Fitting a nanobody to a YCII-related protein

How does a binder grip a surface where charged and oily groups lie side by side? Burying hydrocarbon is favorable, but a charge stripped of water needs a new partner. This is the problem posed by our target, a bacterial YCII-related domain-containing protein, which offers helices, strands and loops to a nanobody.

Target: MTRPTFLYVLRLAANLQQDSAWTDRERGLVGAHFQYLKAATEAGQVLLAGRTNEPLDKTFGLVIFEADDESAARRFMEGDPAVKAGVMLATLHPYAVALKR

Starting nanobody: DVQLVESGGGLVQAGGSLRVSCAASGRTDIINAVGWFRQAPGKEREFVAAIRWYDGKTYYADSVKGRFTISRDSAKNTVYLQMNSLKPEDTAVYYCAADQAWFPLPGSAEKFYDYWGQGTQVTVSS

All structures and outcomes here are computed predictions about the interface, not measurements. Numbering runs sequentially along each chain, not by an antibody scheme. Every substitution is in the nanobody, and each mutant is built on and compared with the incumbent, the best design so far.

1. Problem: What follows from asparagine in place of Tyr54 and glycine in place of Tyr59, both in CDR2? Solution: The pair is predicted to be tolerated, and the starting design stays. Tyr54 lies against the target's Asn53, Glu54 and Pro55, whereas asparagine hydrogen-bonds to Asn53. Glycine gives up only a faint touch on the target's Asp19. Polar bonding may offset the lost packing.

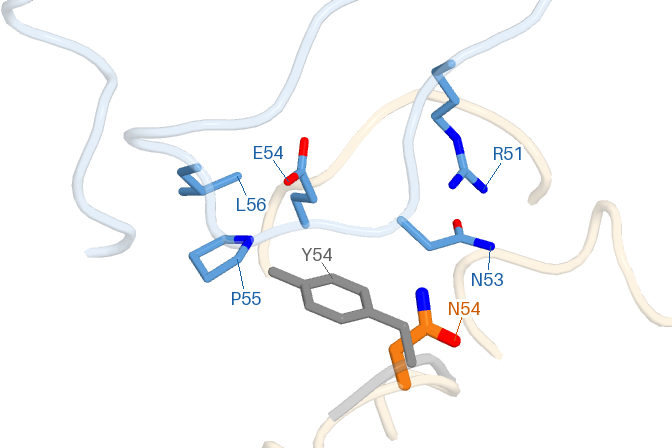
Asparagine in place of Tyr54 near the target's Asn53, Glu54 and Pro55, with the old side chain gray, the new orange and target residues blue. The close-ups each come from a single predicted structure, whose polar contacts are dashed; the text goes by what most predictions agree on, which may be fewer bonds.

2. Problem: In CDR3, what about methionine in place of Phe103 and tyrosine in place of Pro104? Solution: This mutant is predicted to bind better and becomes the incumbent. Proline meets only the target's Trp22 and Leu56; tyrosine adds Leu12, Val30, Arg51, Thr59 and Met88. Methionine keeps phenylalanine's contact with the target's Arg27, drops Val30 and bonds to Arg51 through its backbone. Filling a largely hydrophobic pocket probably helps, though the pose shifts and neither substitution is tested alone.

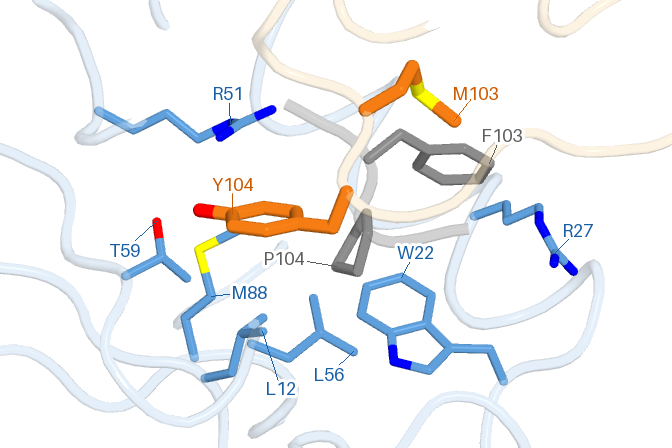
Tyrosine in place of Pro104 and methionine in place of Phe103, with the target's Trp22, Arg27, Arg51 and Met88.

3. Problem: Suppose we put glutamate in place of Asp55 in CDR2 and valine in place of Leu105 in CDR3? Solution: The result is a predicted gain, and both are carried forward. Glutamate grazes the target's Glu54, where aspartate has no steady contact. Valine, like leucine, packs against the target's Asp19, Trp22 and Leu56, with a backbone hydrogen bond to Arg27. Such similar contacts leave the gain unexplained.

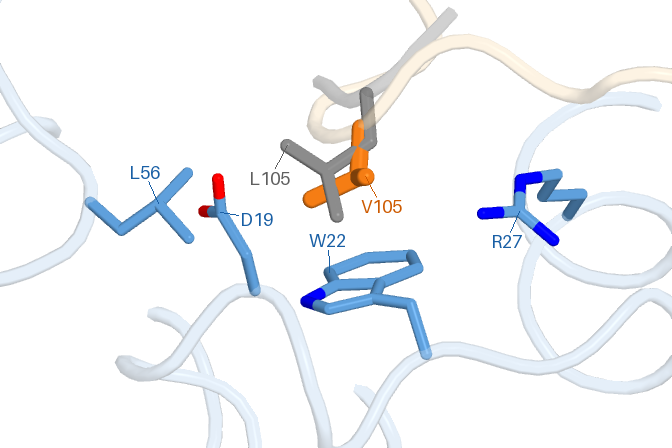
Valine in place of Leu105, with the target's Asp19, Trp22, Arg27 and Leu56.

4. Problem: How does serine in place of Pro106 fare in CDR3? Solution: It comes out behind in the prediction. Proline's backbone hydrogen bond to the target's Arg27 dwindles to a light touch, although the binder's Arg52 gains a salt bridge to the target's Asp19. Proline restricts backbone rotation, so serine may loosen the loop.

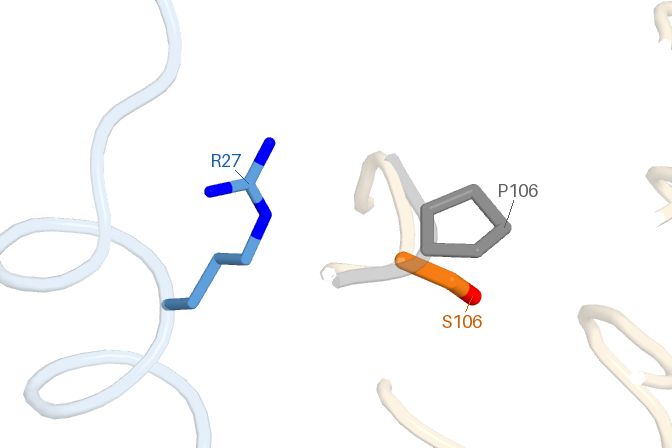
Serine in place of Pro106, beside the target's Arg27.

5. Problem: What does asparagine in place of Asp99 do at the start of CDR3? Solution: It is predicted to be advantageous and joins the incumbent. Neither side chain steadily touches the target. Yet the backbones of the binder's Ala101 and Met103 gain hydrogen bonds to the target's Arg51, while Pro106 loses its bond to Arg27. Removing the charge may let the loop settle differently.

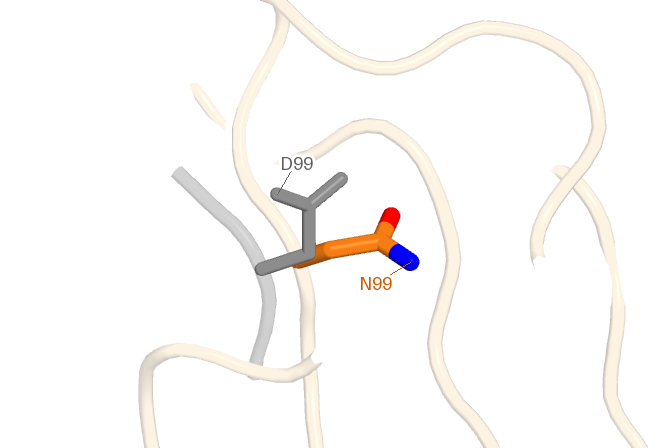
Asparagine in place of Asp99, with no target residue near enough to draw.

6. Problem: Next in CDR3, what of aspartate in place of Gly107 and leucine in place of Phe112? Solution: The model makes this mutant far less likely to bind. Glycine only brushes the target's Arg27; aspartate forms a salt bridge with it but also approaches the target's like-charged Asp24. Leucine loses most of phenylalanine's packing on those two residues. A new salt bridge need not repay its accompanying costs.

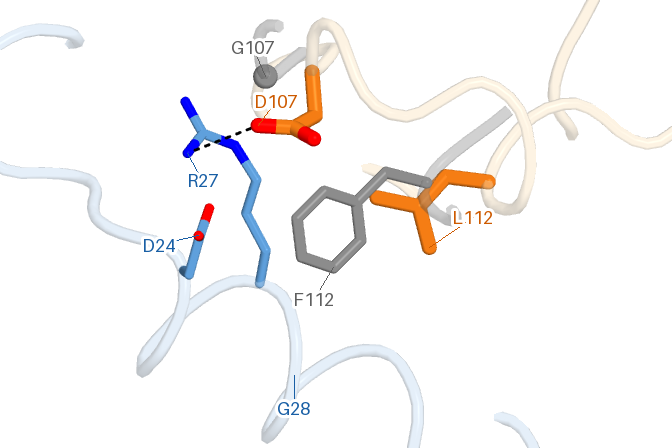
Leucine in place of Phe112 and aspartate in place of Gly107, with the target's Asp24, Arg27 and Gly28.

7. Problem: What happens with phenylalanine in place of Tyr104 and arginine in place of Gly107? Solution: The predicted loss is large. Lacking tyrosine's hydroxyl, the ring meets only the target's Trp22, Arg27 and Val30, no longer spanning the pocket. Arginine brings positive charge close to the target's Arg27. Either change could be responsible.

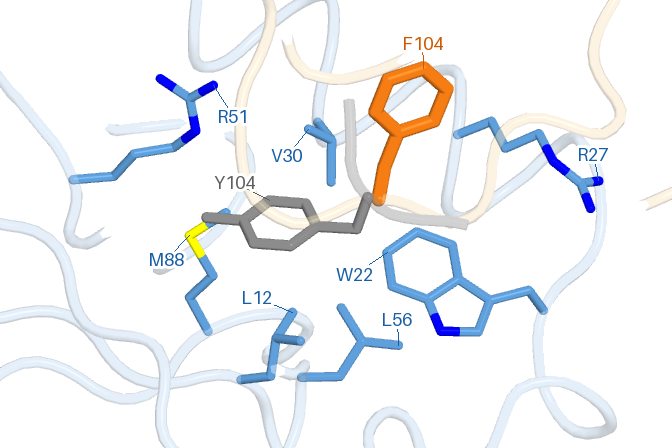
Phenylalanine in place of Tyr104, with the target's Leu12, Trp22, Val30 and Met88.

8. Problem: Back in CDR2, how do phenylalanine in place of Arg52 and lysine in place of Tyr54 perform? Solution: Together they are predicted to be severely damaging. Arginine rests on the target's Leu56, but phenylalanine finds no steady partner. Lysine preserves tyrosine's packing on the target's Asn53. That points tentatively to position 52, though the contact change seems small for such a drop.

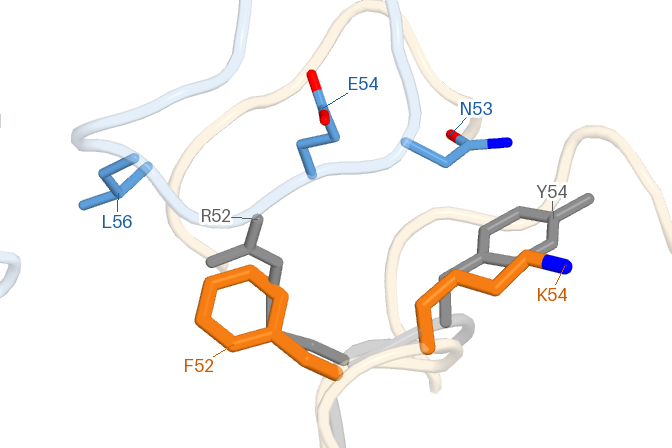
Lysine in place of Tyr54 and phenylalanine in place of Arg52, with the target's Asn53, Glu54 and Leu56.

9. Problem: What if CDR3 takes tyrosine in place of both Met103 and Val105? Solution: This mutant falls far behind in the prediction. Tyr103 only skims the target, without methionine's backbone bond to Arg51. Tyr105 still meets the target's Asp19 and Trp22, but loses Leu56 and trades the backbone bond to Arg27 for packing. Two bulky rings may keep the backbone from its partners.

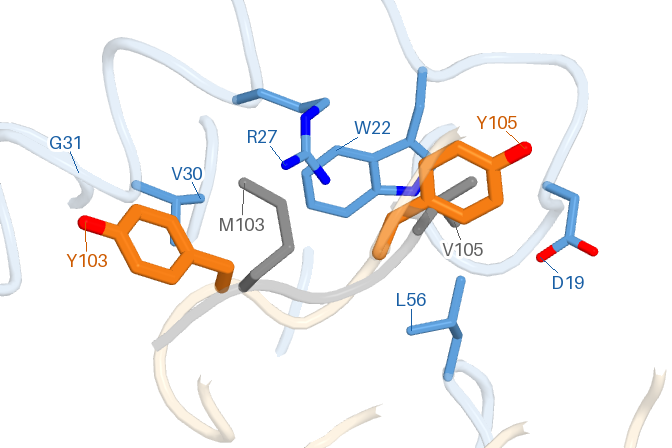
Tyrosine in place of Val105 and Met103, with the target's Asp19, Trp22, Arg27 and Val30.

10. Problem: How about histidine in place of Tyr54 in CDR2, with asparagine in place of Ala109 in CDR3? Solution: The prediction is essentially level, so the incumbent stays. Histidine keeps the packing on the target's Asn53 and adds a hydrogen bond. Asparagine turns a faint contact with the target's Asp24 into another, while the binder's Val105 loses the target's Leu56. Such bonds may do little more than replace bonds to water.

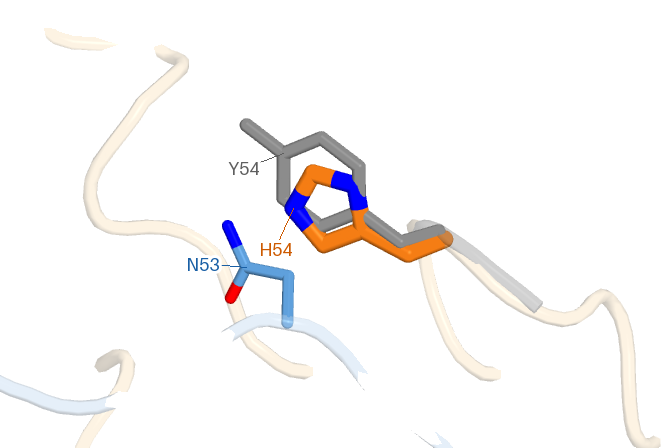
Histidine in place of Tyr54, beside the target's Asn53.

11. Problem: Where do phenylalanine in place of Met103 and tyrosine in place of Phe112 leave us? Solution: The mutant is predicted to bind worse. Position 103 keeps its backbone bond to the target's Arg51 but stops packing on Arg27. Tyr112 retains the old packing and adds a hydrogen bond to the target's Asp24. Flexible methionine may suit Arg27 better, although the tyrosine could also carry a cost.

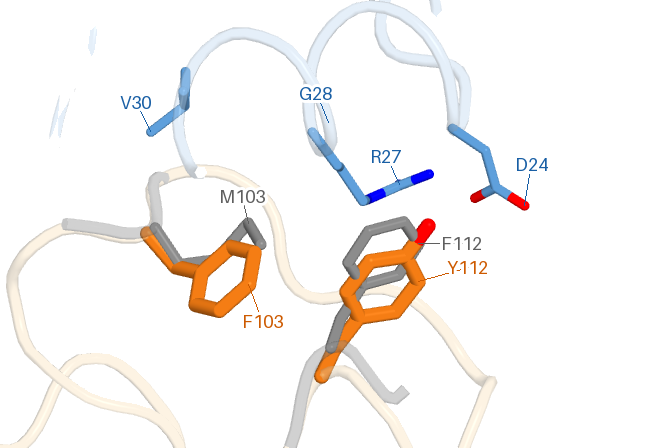
Tyrosine in place of Phe112 and phenylalanine in place of Met103, with the target's Asp24, Arg27, Gly28 and Val30.

12. Problem: What comes of tyrosine in place of Ala101 and isoleucine in place of Trp102 in CDR3? Solution: This is a predicted loss. Tyrosine keeps the backbone bond to the target's Arg51 and gains Phe34. Tryptophan covers the target's Val30, Gly31 and Phe34, whereas isoleucine reaches only His33. The pose shifts, and the binder's Asn32 and Met103 lose their bonds to Arg51. A broad ring probably fits this helix face better.

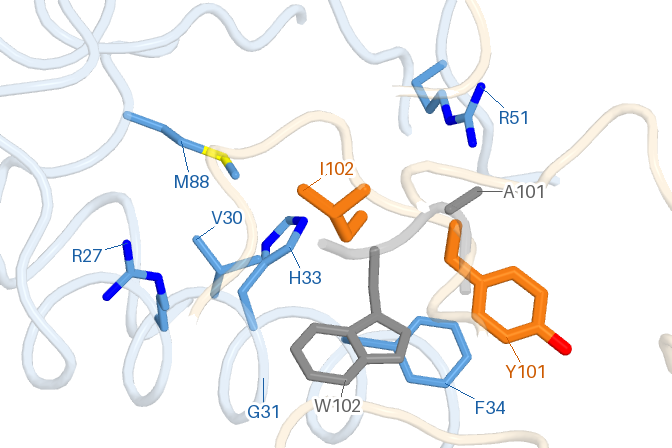
Isoleucine in place of Trp102 and tyrosine in place of Ala101, with the target's Val30, Gly31, His33 and Phe34.

13. Problem: What is the effect of lysine in place of Gly107, alone? Solution: It is predicted to bind much worse. Like glycine, lysine hardly meets the target's Arg27, but the pose moves and the binder's Asn32 and Ala101 lose their bonds to the target's Arg51. Mutants carrying aspartate or arginine here also fare badly, so glycine's smallness or backbone freedom may matter more than charge.

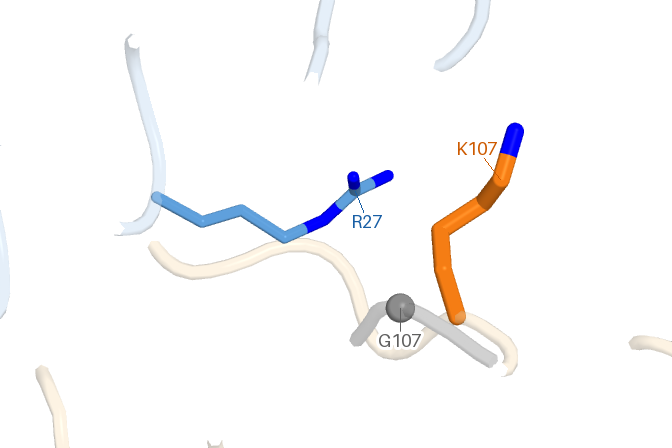
Lysine in place of Gly107, beside the target's Arg27.

14. Problem: What should we expect from arginine in place of Tyr59 and serine in place of Tyr104? Solution: By the model, binding becomes less likely. In the incumbent, Tyr59 packs on and hydrogen-bonds to the target's Asp19; arginine makes no steady contact despite its complementary charge. Serine retains only the target's Trp22 and Val30, presumably leaving much of the pocket empty. The two effects cannot be separated.

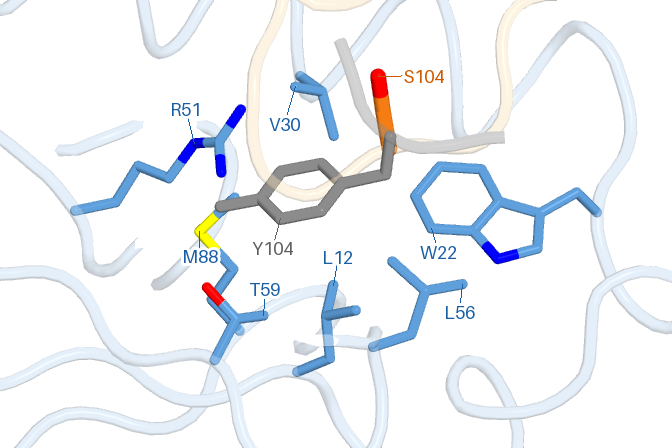
Serine in place of Tyr104, with the target's Leu12, Trp22, Val30 and Met88.

15. Problem: What about leucine in place of Val105, restoring the starting residue? Solution: The change is predicted to be strongly damaging. Leucine packs on the same target residues, Asp19, Trp22 and Leu56, but the backbone bond to Arg27 disappears. Leucine does make that bond in an earlier incumbent, so valine's compact shape may matter particularly in the present loop.

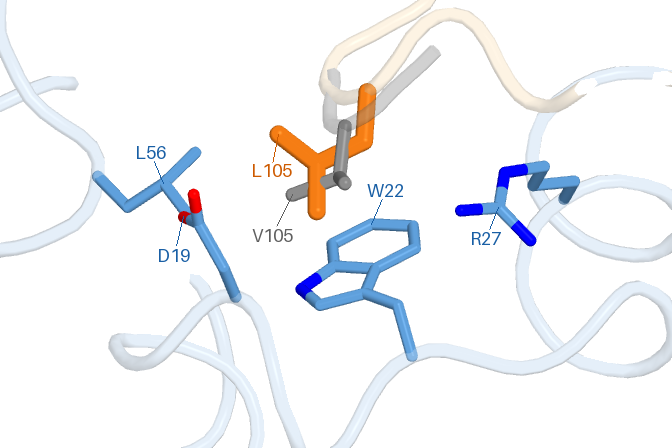
Leucine in place of Val105, with the target's Asp19, Trp22, Arg27 and Leu56.

16. Problem: How does CDR3 respond to phenylalanine in place of Pro106 and leucine in place of Gly107? Solution: The mutant trails far behind in the prediction. Both original residues only graze the target's Arg27, and the model cannot place the mutant with confidence, so its contacts are unknown. Plausibly, proline and glycine shape a turn that these larger residues disrupt.

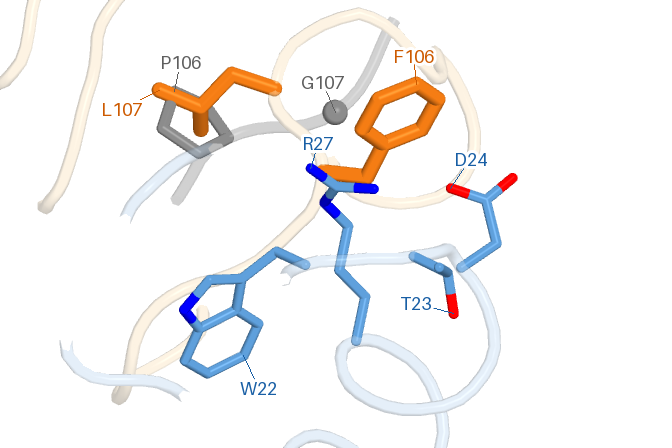
Phenylalanine in place of Pro106 and leucine in place of Gly107, overlaid on the incumbent's pose near the target's Trp22, Asp24 and Arg27.

17. Problem: What results from threonine in place of Val105 and tyrosine in place of Phe112? Solution: Predicted binding is worse. Threonine keeps valine's packing partners and hydrogen-bonds to the target's Arg27, but brings a hydroxyl into largely oily surroundings. Tyr112 exchanges packing on the target's Asp24 for a hydrogen bond. Either added hydroxyl may cost more to remove from water than it earns.

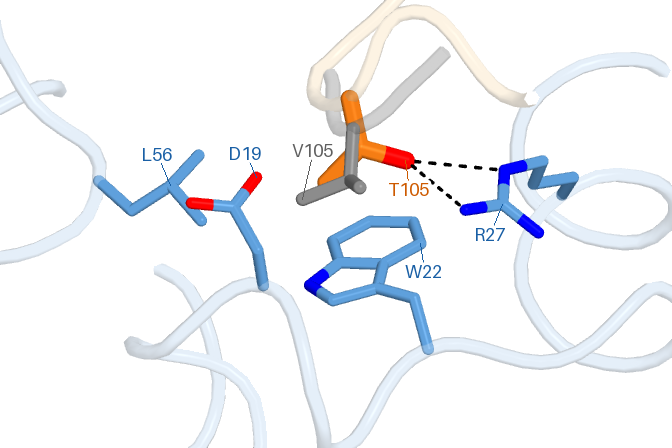
Threonine in place of Val105, with the target's Asp19, Trp22, Arg27 and Leu56.

The best design overall is mutant 5, carrying Glu55, Asn99, Met103, Tyr104 and Val105. It is predicted to bind far better than the start, with a confidently modelled interface.

Final nanobody: DVQLVESGGGLVQAGGSLRVSCAASGRTDIINAVGWFRQAPGKEREFVAAIRWYEGKTYYADSVKGRFTISRDSAKNTVYLQMNSLKPEDTAVYYCAANQAWMYVPGSAEKFYDYWGQGTQVTVSS

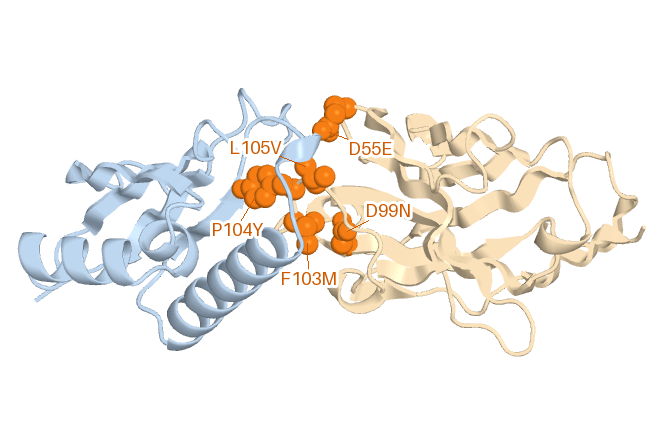
The final complex, with the target pale blue, the binder pale orange and side chains that differ from the start as orange spheres.

So what does this target want? The predictions favor an interface carried by CDR3: tyrosine at 104 in the pocket lined by the target's Leu12, Trp22, Val30 and Met88, a broad tryptophan at 102 against the target's helix, and compact valine at 105. Flexible methionine at 103 and phenylalanine at 112 pack on the target's Arg27, while the binder's Asn32 and backbone at 101 and 103 hydrogen-bond to the target's Arg51. Neutral Asn99, Pro106 and Gly107 appear to support the loop's shape. In CDR2, the predictions favor keeping Arg52 and Tyr59, while position 54 seems more permissive.

They disfavor side chains at 107, extra bulk at 105, and polar contacts bought at the expense of packing or backbone bonds. Only the preferences at 99, 105, 106 and 107 rest on single substitutions; the others are inferred from pairs and contacts.